Substitutions in a minibinder against a ferredoxin

The target was ferredoxin from Neobacillus cucumis.

Target sequence: MTKKFTIVDRDTCIACGACFVSAPEVFEYDDDGISFVYLDKNQGNVEIPEESIEDVIEAYDGCPSGSIKISNEPFNSDPGKFE

Starting binder: GKRSRAARAAARRAARYREAEEFFRRMDPEEVRELVEHFIRIHRRRREKLSRRNQRLVDEEIRAKREFRDTGRVPEEYLSLLYRIMQYYIRRNR

A model of the two together, with the target as the first chain:
């Protein structure tokens, strides 16, 4: 069983809303339209709920700027940690 | 397996598009215009802080929203996206 974590690179997000559409239980966007992982205020340290994993993968695949990151390890608030 | 998964995915896309069509058909056109213009302003503010590559992506988003505002035309996938963003925005600002 592999844990999965996700985070938004808020420096590259273009405010398109696609990730929220794909995974509304995981992503939210702020007043400037910039996405973030709601679960832990974008720290990337909370395991993605099992029921949301496919939706988060869809968000990852559909992000035009590549700002959604997925890993099997916690991000510790660093979207570039595994790049 | 795969054919069944593909069929369910297609059904979800069709349902999302039908909901979006219904929403925009019933909504006050002026309210739709105001919401679209609000999202365009968000894109413009964001644009200033992005790389040149991501500025081009934002410009595509603005162009699509302007085309929708002015003609009512966009690809089905984009209509569904606009619908869900507007619903979220409306809910959040209650």
């Amino acid at each position: 069983m592999t844990k999965k974590f996700t985070i938004v690179d808020r420096d590259t997000c273009i405010a398109c809303g696609a990730c929220f559409v794909s995974a509304p239980e995981v992503f939210e966007y702020d007043d400037d339209g910039i996405s973030f992982v709601y679960l832990d205020k974008n720290q990337g340290n909370v395991e993605i709920p099992e029921e949301s994993i496919e939706d988060v993968i869809e968000a990852y695949d559909g992000c035009p700027s590549g700002s959604i990151k997925i890993s099997n390890e916690p991000f510790n608030s660093d979207p570039g940690k595994f790049e | 397996g795969k054919r069944s998964r593909a069929a369910r995915a297609a059904a979800r896309r069709a349902a999302r598009y039908r909901e979006a069509e219904e929403f925009f058909r019933r909504m006050d056109p002026e309210e739709v215009r105001e919401l679209v213009e609000h999202f365009i302003r968000i894109h413009r503010r964001r644009r200033e802080k992005l790389s040149r590559r991501n500025q081009r992506l934002v410009d595509e988003e603005i162009r699509a929203k302007r085309e929708f505002r002015d003609t009512g035309r966009v690809p089905e996938e984009y209509l569904s996206l606009l619908y869900r963003i507007m619903q979220y925005y409306i809910r959040r600002n209650r």

All structures were computed models, and all binding outcomes were predictions drawn from them, not measurements.

The p.Leu50Phe and p.Arg92Leu variant was compared with the template, meaning the best design so far, initially the starting binder. Its predicted binding was worse. Phe50 kept the binder loop's contacts with target Thr12 and Ile14 and added Cys13, but Leu92 lost arginine's salt bridge to target Glu28 and hydrogen bond to the Tyr29 backbone. Either substitution could have been responsible.

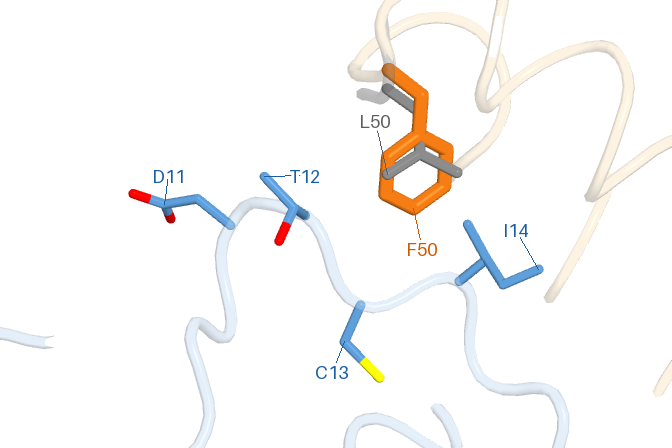
The p.Leu50Phe site, with the old side chain gray, the new one orange, and target Asp11, Thr12, Cys13 and Ile14 blue. The close-ups each come from a single predicted structure, whose polar contacts are dashed; only those that persist from model to model count as bonds in the text.

Together, p.Arg16Asn and p.Leu81Phe were predicted to leave the binder about as potent as the template, which was retained. Asn16, in helix 1, gave up a salt bridge to target Glu58, and Phe81, in helix 4, lost leucine's contact with target Val21. Neither contact seemed essential in this pose.

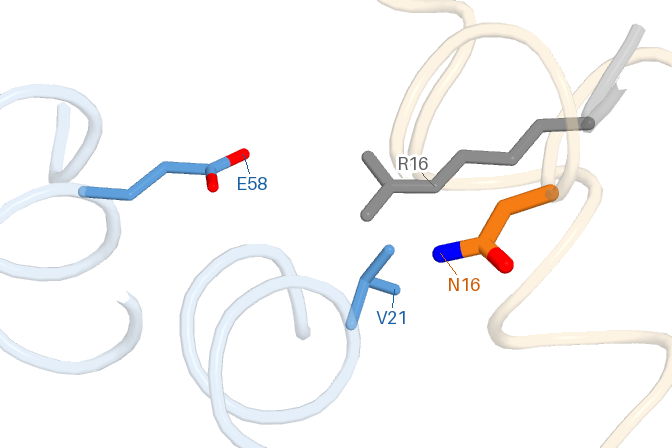
The p.Arg16Asn site with target Val21 and Glu58.

With p.Arg46Trp and p.Arg92Phe, the binder was expected to bind far less avidly. In helix 2, Arg46 had hydrogen-bonded to the target backbone at Arg10, Asp11 and Cys13, a network tryptophan could hardly reproduce. However, the charge facing target Glu28 was also removed, and the variant could not be placed reliably.

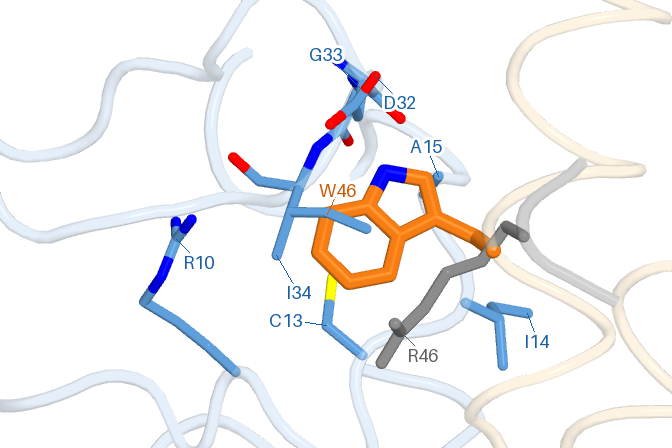
The p.Arg46Trp substitution laid onto the template's pose, near target Arg10, Cys13, Ile14 and Ile34.

The p.Leu50Met variant was judged worse than the template in predicted binding. Its pose was uncertain, but branched leucine plausibly fitted against target Thr12 and Ile14 better than the longer, more flexible methionine.

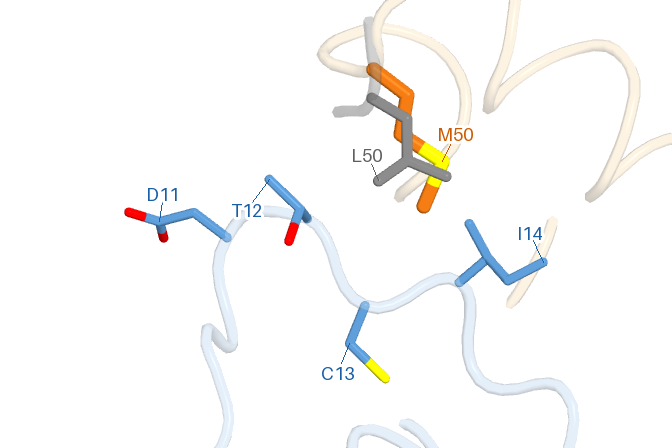
The p.Leu50Met site with target Asp11 through Ile14.

Combining p.Val58Thr and p.Glu61Val rendered the binder less potent in the predictions. In helix 3, Val58 had rested against target Ile14 and Glu61 against target Cys16. Adding polarity at the first or shortening the second might have hurt, though no dependable pose emerged to tell.

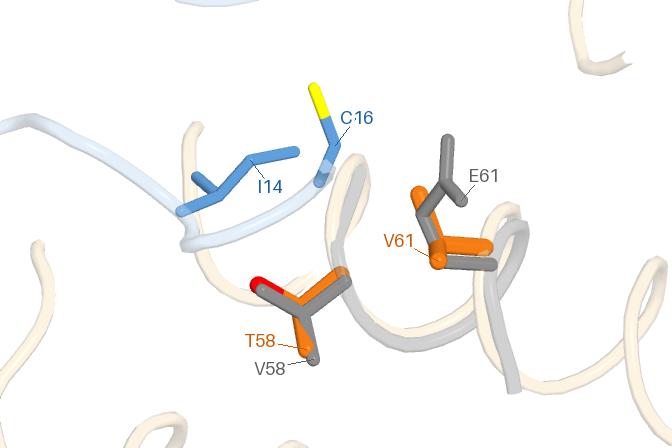
The p.Val58Thr and p.Glu61Val sites with target Ile14 and Cys16.

With p.Arg45Ser and p.Leu81Ala, the binder was expected to bind much as before, and the template stayed. Binder position 45 made no lasting contact either way, while Ala81 lost target Val21 and only grazed Cys16. Leu81 again appeared dispensable.

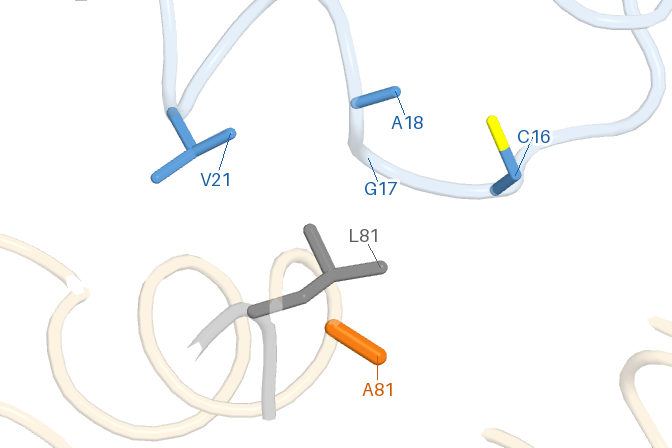
The p.Leu81Ala site with target Cys16, Gly17, Ala18 and Val21.

The p.Ala6Ser and p.Glu37Asn variant was judged better in predicted binding and became the template. Neither position held a steady target contact before or after, so direct contacts did not explain the gain. In this template's model, however, binder Arg16 and Arg84 had different partners than at the start.

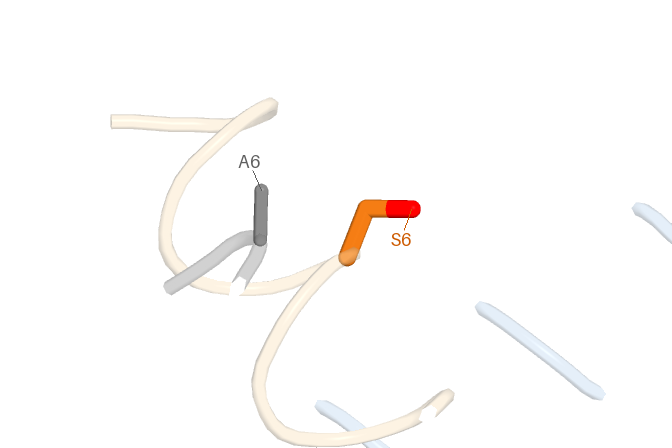
The p.Ala6Ser site, with the old binder laid onto the new pose and no target residue close enough to draw.

The pair p.Ala9Arg and p.Glu61Met was predicted to make the binder far less potent. Binder Ala9 had sat against target Glu54, where arginine may have been too bulky despite its complementary charge. The variant had no trustworthy pose, and replacing binder Glu61 beside target Cys16 could also have contributed.

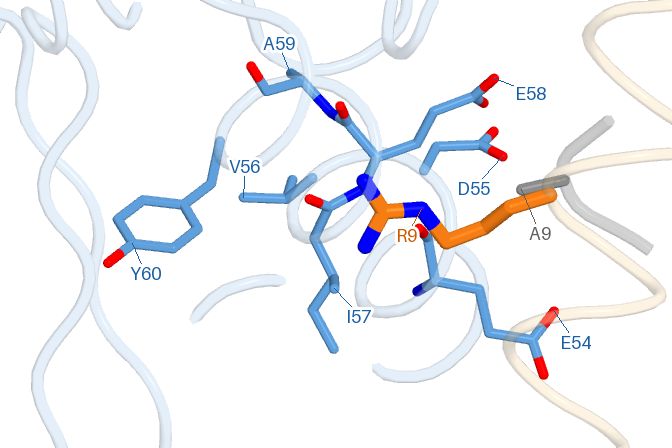
The p.Ala9Arg substitution laid onto the template's pose, near target Glu54, Asp55 and Glu58.

With p.Leu50Glu and p.Arg84His, the binder was expected to bind far less avidly. Its placement was unresolved, but Glu50 would have brought a charge beside hydrophobic target Ile14, and His84 probably lacked the reach for arginine's hydrogen bonds to the target backbone at Ala15 and Cys16.

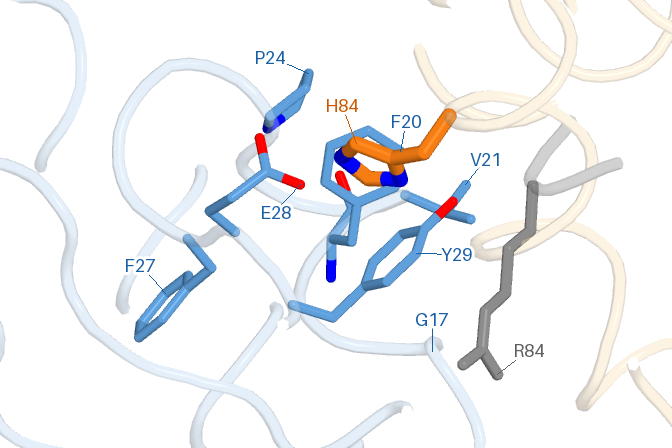
The p.Arg84His substitution laid onto the template's pose, near target Gly17, Phe20, Val21 and Tyr29.

The p.Arg16Val and p.Leu50His variant was judged far worse in predicted binding and gave no reliable pose. In the template, Arg16 hydrogen-bonded to the backbone of target Val21 and Ser22, lay against Pro24 and formed a salt bridge with Asp55. Valine could supply none of those polar bonds, while His50 made the residue facing target Ile14 more polar.

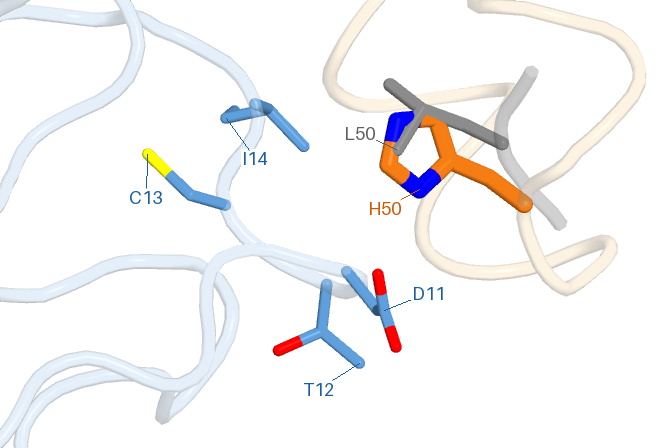
The p.Leu50His site with target Asp11 through Ile14.

Alone, p.Arg84Ala rendered the binder less potent in the predictions. Ala84 still touched target Gly17 but lost the contact with Tyr29 and the backbone hydrogen bonds to Ala15 and Cys16. A methyl group apparently offered too little in exchange.

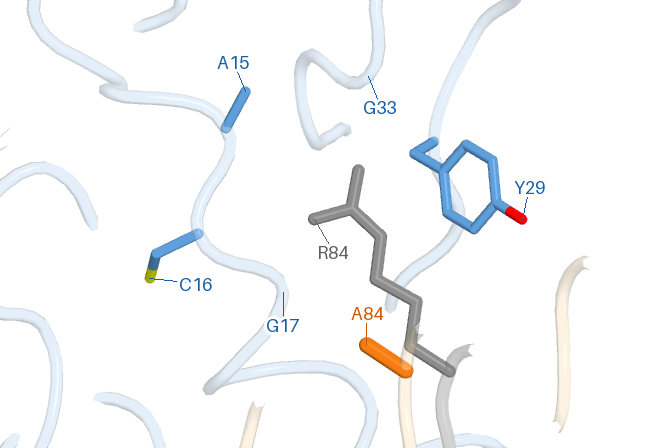
The p.Arg84Ala site with target Ala15, Cys16, Gly17 and Tyr29.

With p.Arg16Glu, the binder was expected to bind far less avidly. Glu16 kept none of arginine's contacts, the pose moved, and binder Arg12 lost its salt bridge to target Asp55. Repulsion from this acidic surface may have added to the cost of removing arginine.

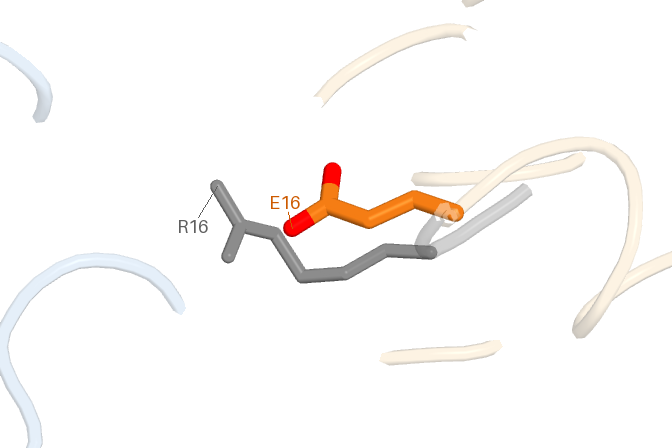
The p.Arg16Glu site, with the old binder laid onto the new pose and no target residue close enough to draw.

The p.Arg16Val variant was judged far worse than the template in predicted binding. Val16 made no lasting target contact. Since even a neutral replacement was costly, arginine's own interactions seemed to matter here. Asparagine had been tolerated earlier, but in a template where Arg16 only paired with target Glu58.

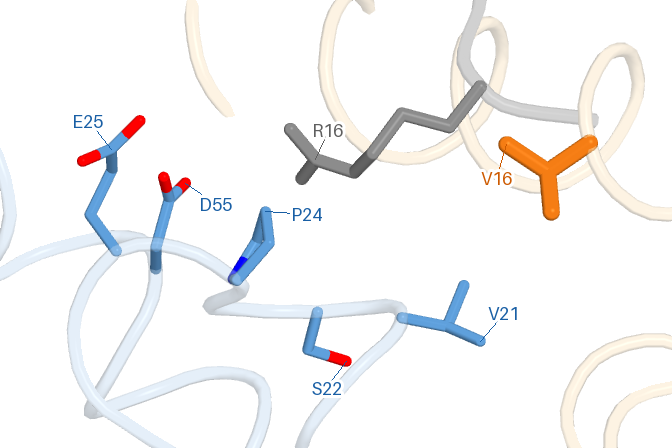
The p.Arg16Val site with target Val21, Ser22, Pro24 and Asp55.

The p.His43Trp substitution was predicted to render the binder far less potent. Trp43 kept histidine's hydrogen bond to the target Ile14 backbone, added one to Ala15 and reached Cys16. Yet binder Arg46 and Leu50 lost packing against target Ile14 and Thr12, respectively, suggesting that the larger ring unsettled its neighbors.

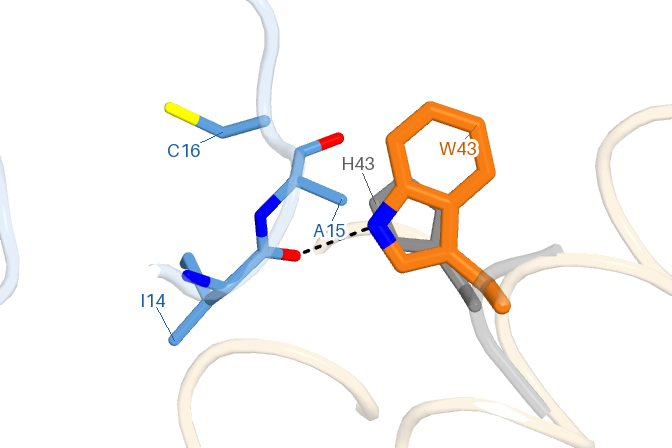
The p.His43Trp site with target Ile14, Ala15 and Cys16.

With p.Arg45Lys and p.Tyr88His, the binder was expected to bind far more avidly, and both were carried forward. Lys45 formed a salt bridge with target Asp32, where arginine had had no steady partner. Binder Tyr88 had only brushed target Tyr29, whereas His88 nestled against Phe20, Glu28 and Tyr29 and hydrogen-bonded to Glu28. The pose also shifted, trading some helix 1 contacts for helix 4 contacts, and neither substitution could be credited alone.

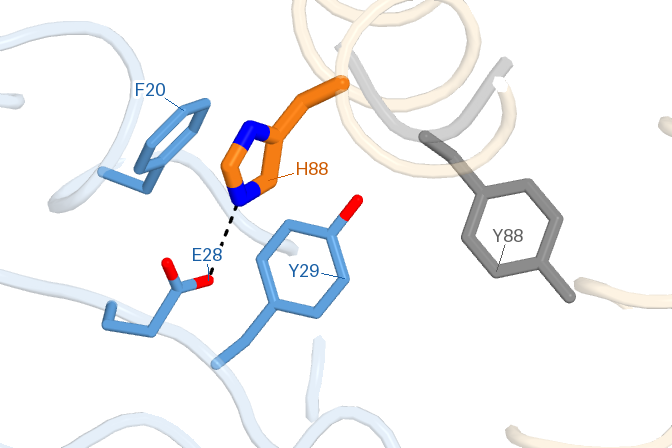
The p.Tyr88His site with target Phe20, Glu28 and Tyr29.

The p.Arg84Val variant was judged better in predicted binding and became the template. Arg84 had by then only leaned on target Val21, while Val84 lay against target Gly17 and Tyr29. The pose moved again, restoring helix 1 bonds to target Glu58 and Val21. Valine may have succeeded where alanine had not because it reached Tyr29, and because Arg84 no longer had backbone hydrogen bonds to lose.

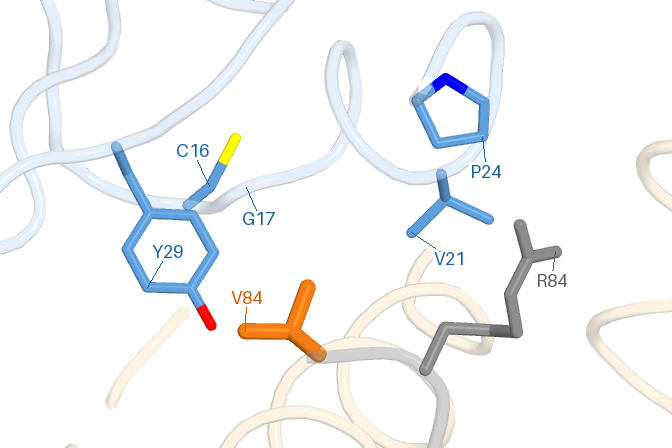
The p.Arg84Val site with target Gly17, Val21 and Tyr29.

Together, p.Ile42Leu and p.Leu50Tyr were predicted to make the binder far less potent. Leu42 firmed up a glancing contact with target Asp32, and Tyr50 added packing and a backbone hydrogen bond at target Cys13. However, binder Arg46 lost its bonds to target Asp11 and Cys13, so tyrosine may have competed with it for the same loop.

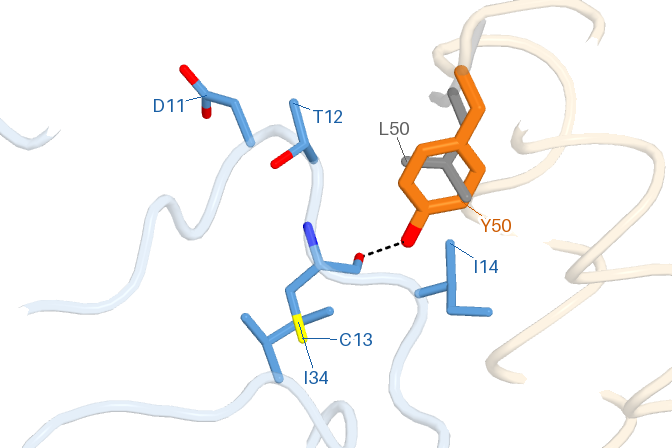
The p.Leu50Tyr site with target Asp11 through Ile14, and Ile34.

With p.Leu50Met on this template, the binder was expected to bind far less avidly. Met50 kept target Ile14 but lost Thr12, and binder Arg46 lost its hydrogen bond to target Asp11. As before, hydrophobicity without leucine's shape seemed insufficient.

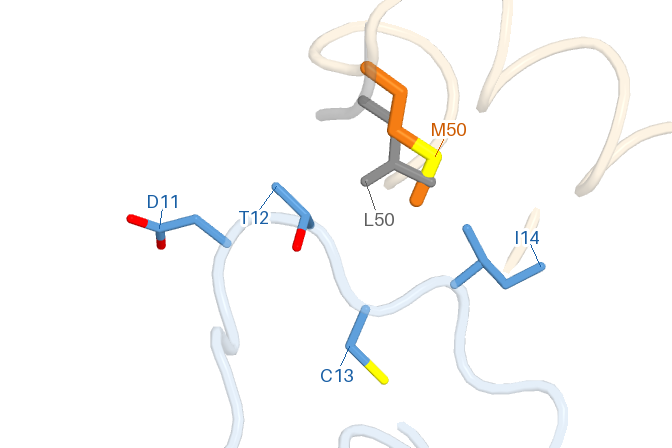
The p.Leu50Met site with target Asp11, Thr12, Cys13 and Ile14.

The best design overall carried p.Ala6Ser, p.Glu37Asn, p.Arg45Lys, p.Arg84Val and p.Tyr88His. Its interface was modeled with confidence, and its predicted binding was far better than that of the starting binder.

Final binder: GKRSRSARAAARRAARYREAEEFFRRMDPEEVRELVNHFIRIHRKRREKLSRRNQRLVDEEIRAKREFRDTGRVPEEYLSLLYVIMQHYIRRNR

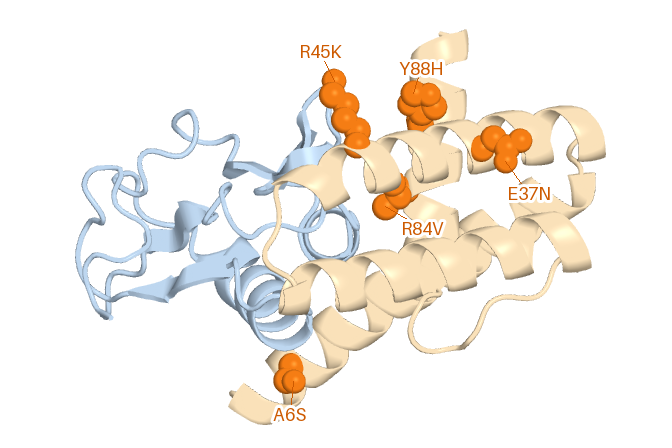
The final complex, with the target pale blue, the binder pale orange and side chains that differ from the start as orange spheres.

The predictions favored a binder that fitted closely around the target loop from Arg10 to Cys16. Binder His43, Arg46 and Asn54 supplied hydrogen bonds to its backbone, while Leu50, Leu57 and Val58 gave target Ile14 aliphatic partners. Every variant that replaced Leu50 fared worse, although only methionine was tried alone.

Against the acidic target helix bearing Glu50, Asp55 and Glu58, the favored design presented Arg5, Arg12 and Arg13, with a small Ala9 among them and Arg16 reaching the target backbone at Val21 and Ser22. It also set Lys45 against target Asp32 and a compact hydrophobic Val84 against target Gly17 and Tyr29. Binder His88 arrived with a large gain but was not a steady contact in the final model, where Arg91 met target Phe20 and Glu28.

The predictions argued against shortening Arg16 or reversing its charge once it held the target backbone, against trimming binder position 84 to alanine, and against variants with large aromatic rings at binder positions 43, 46 or 50, even when those rings made new contacts.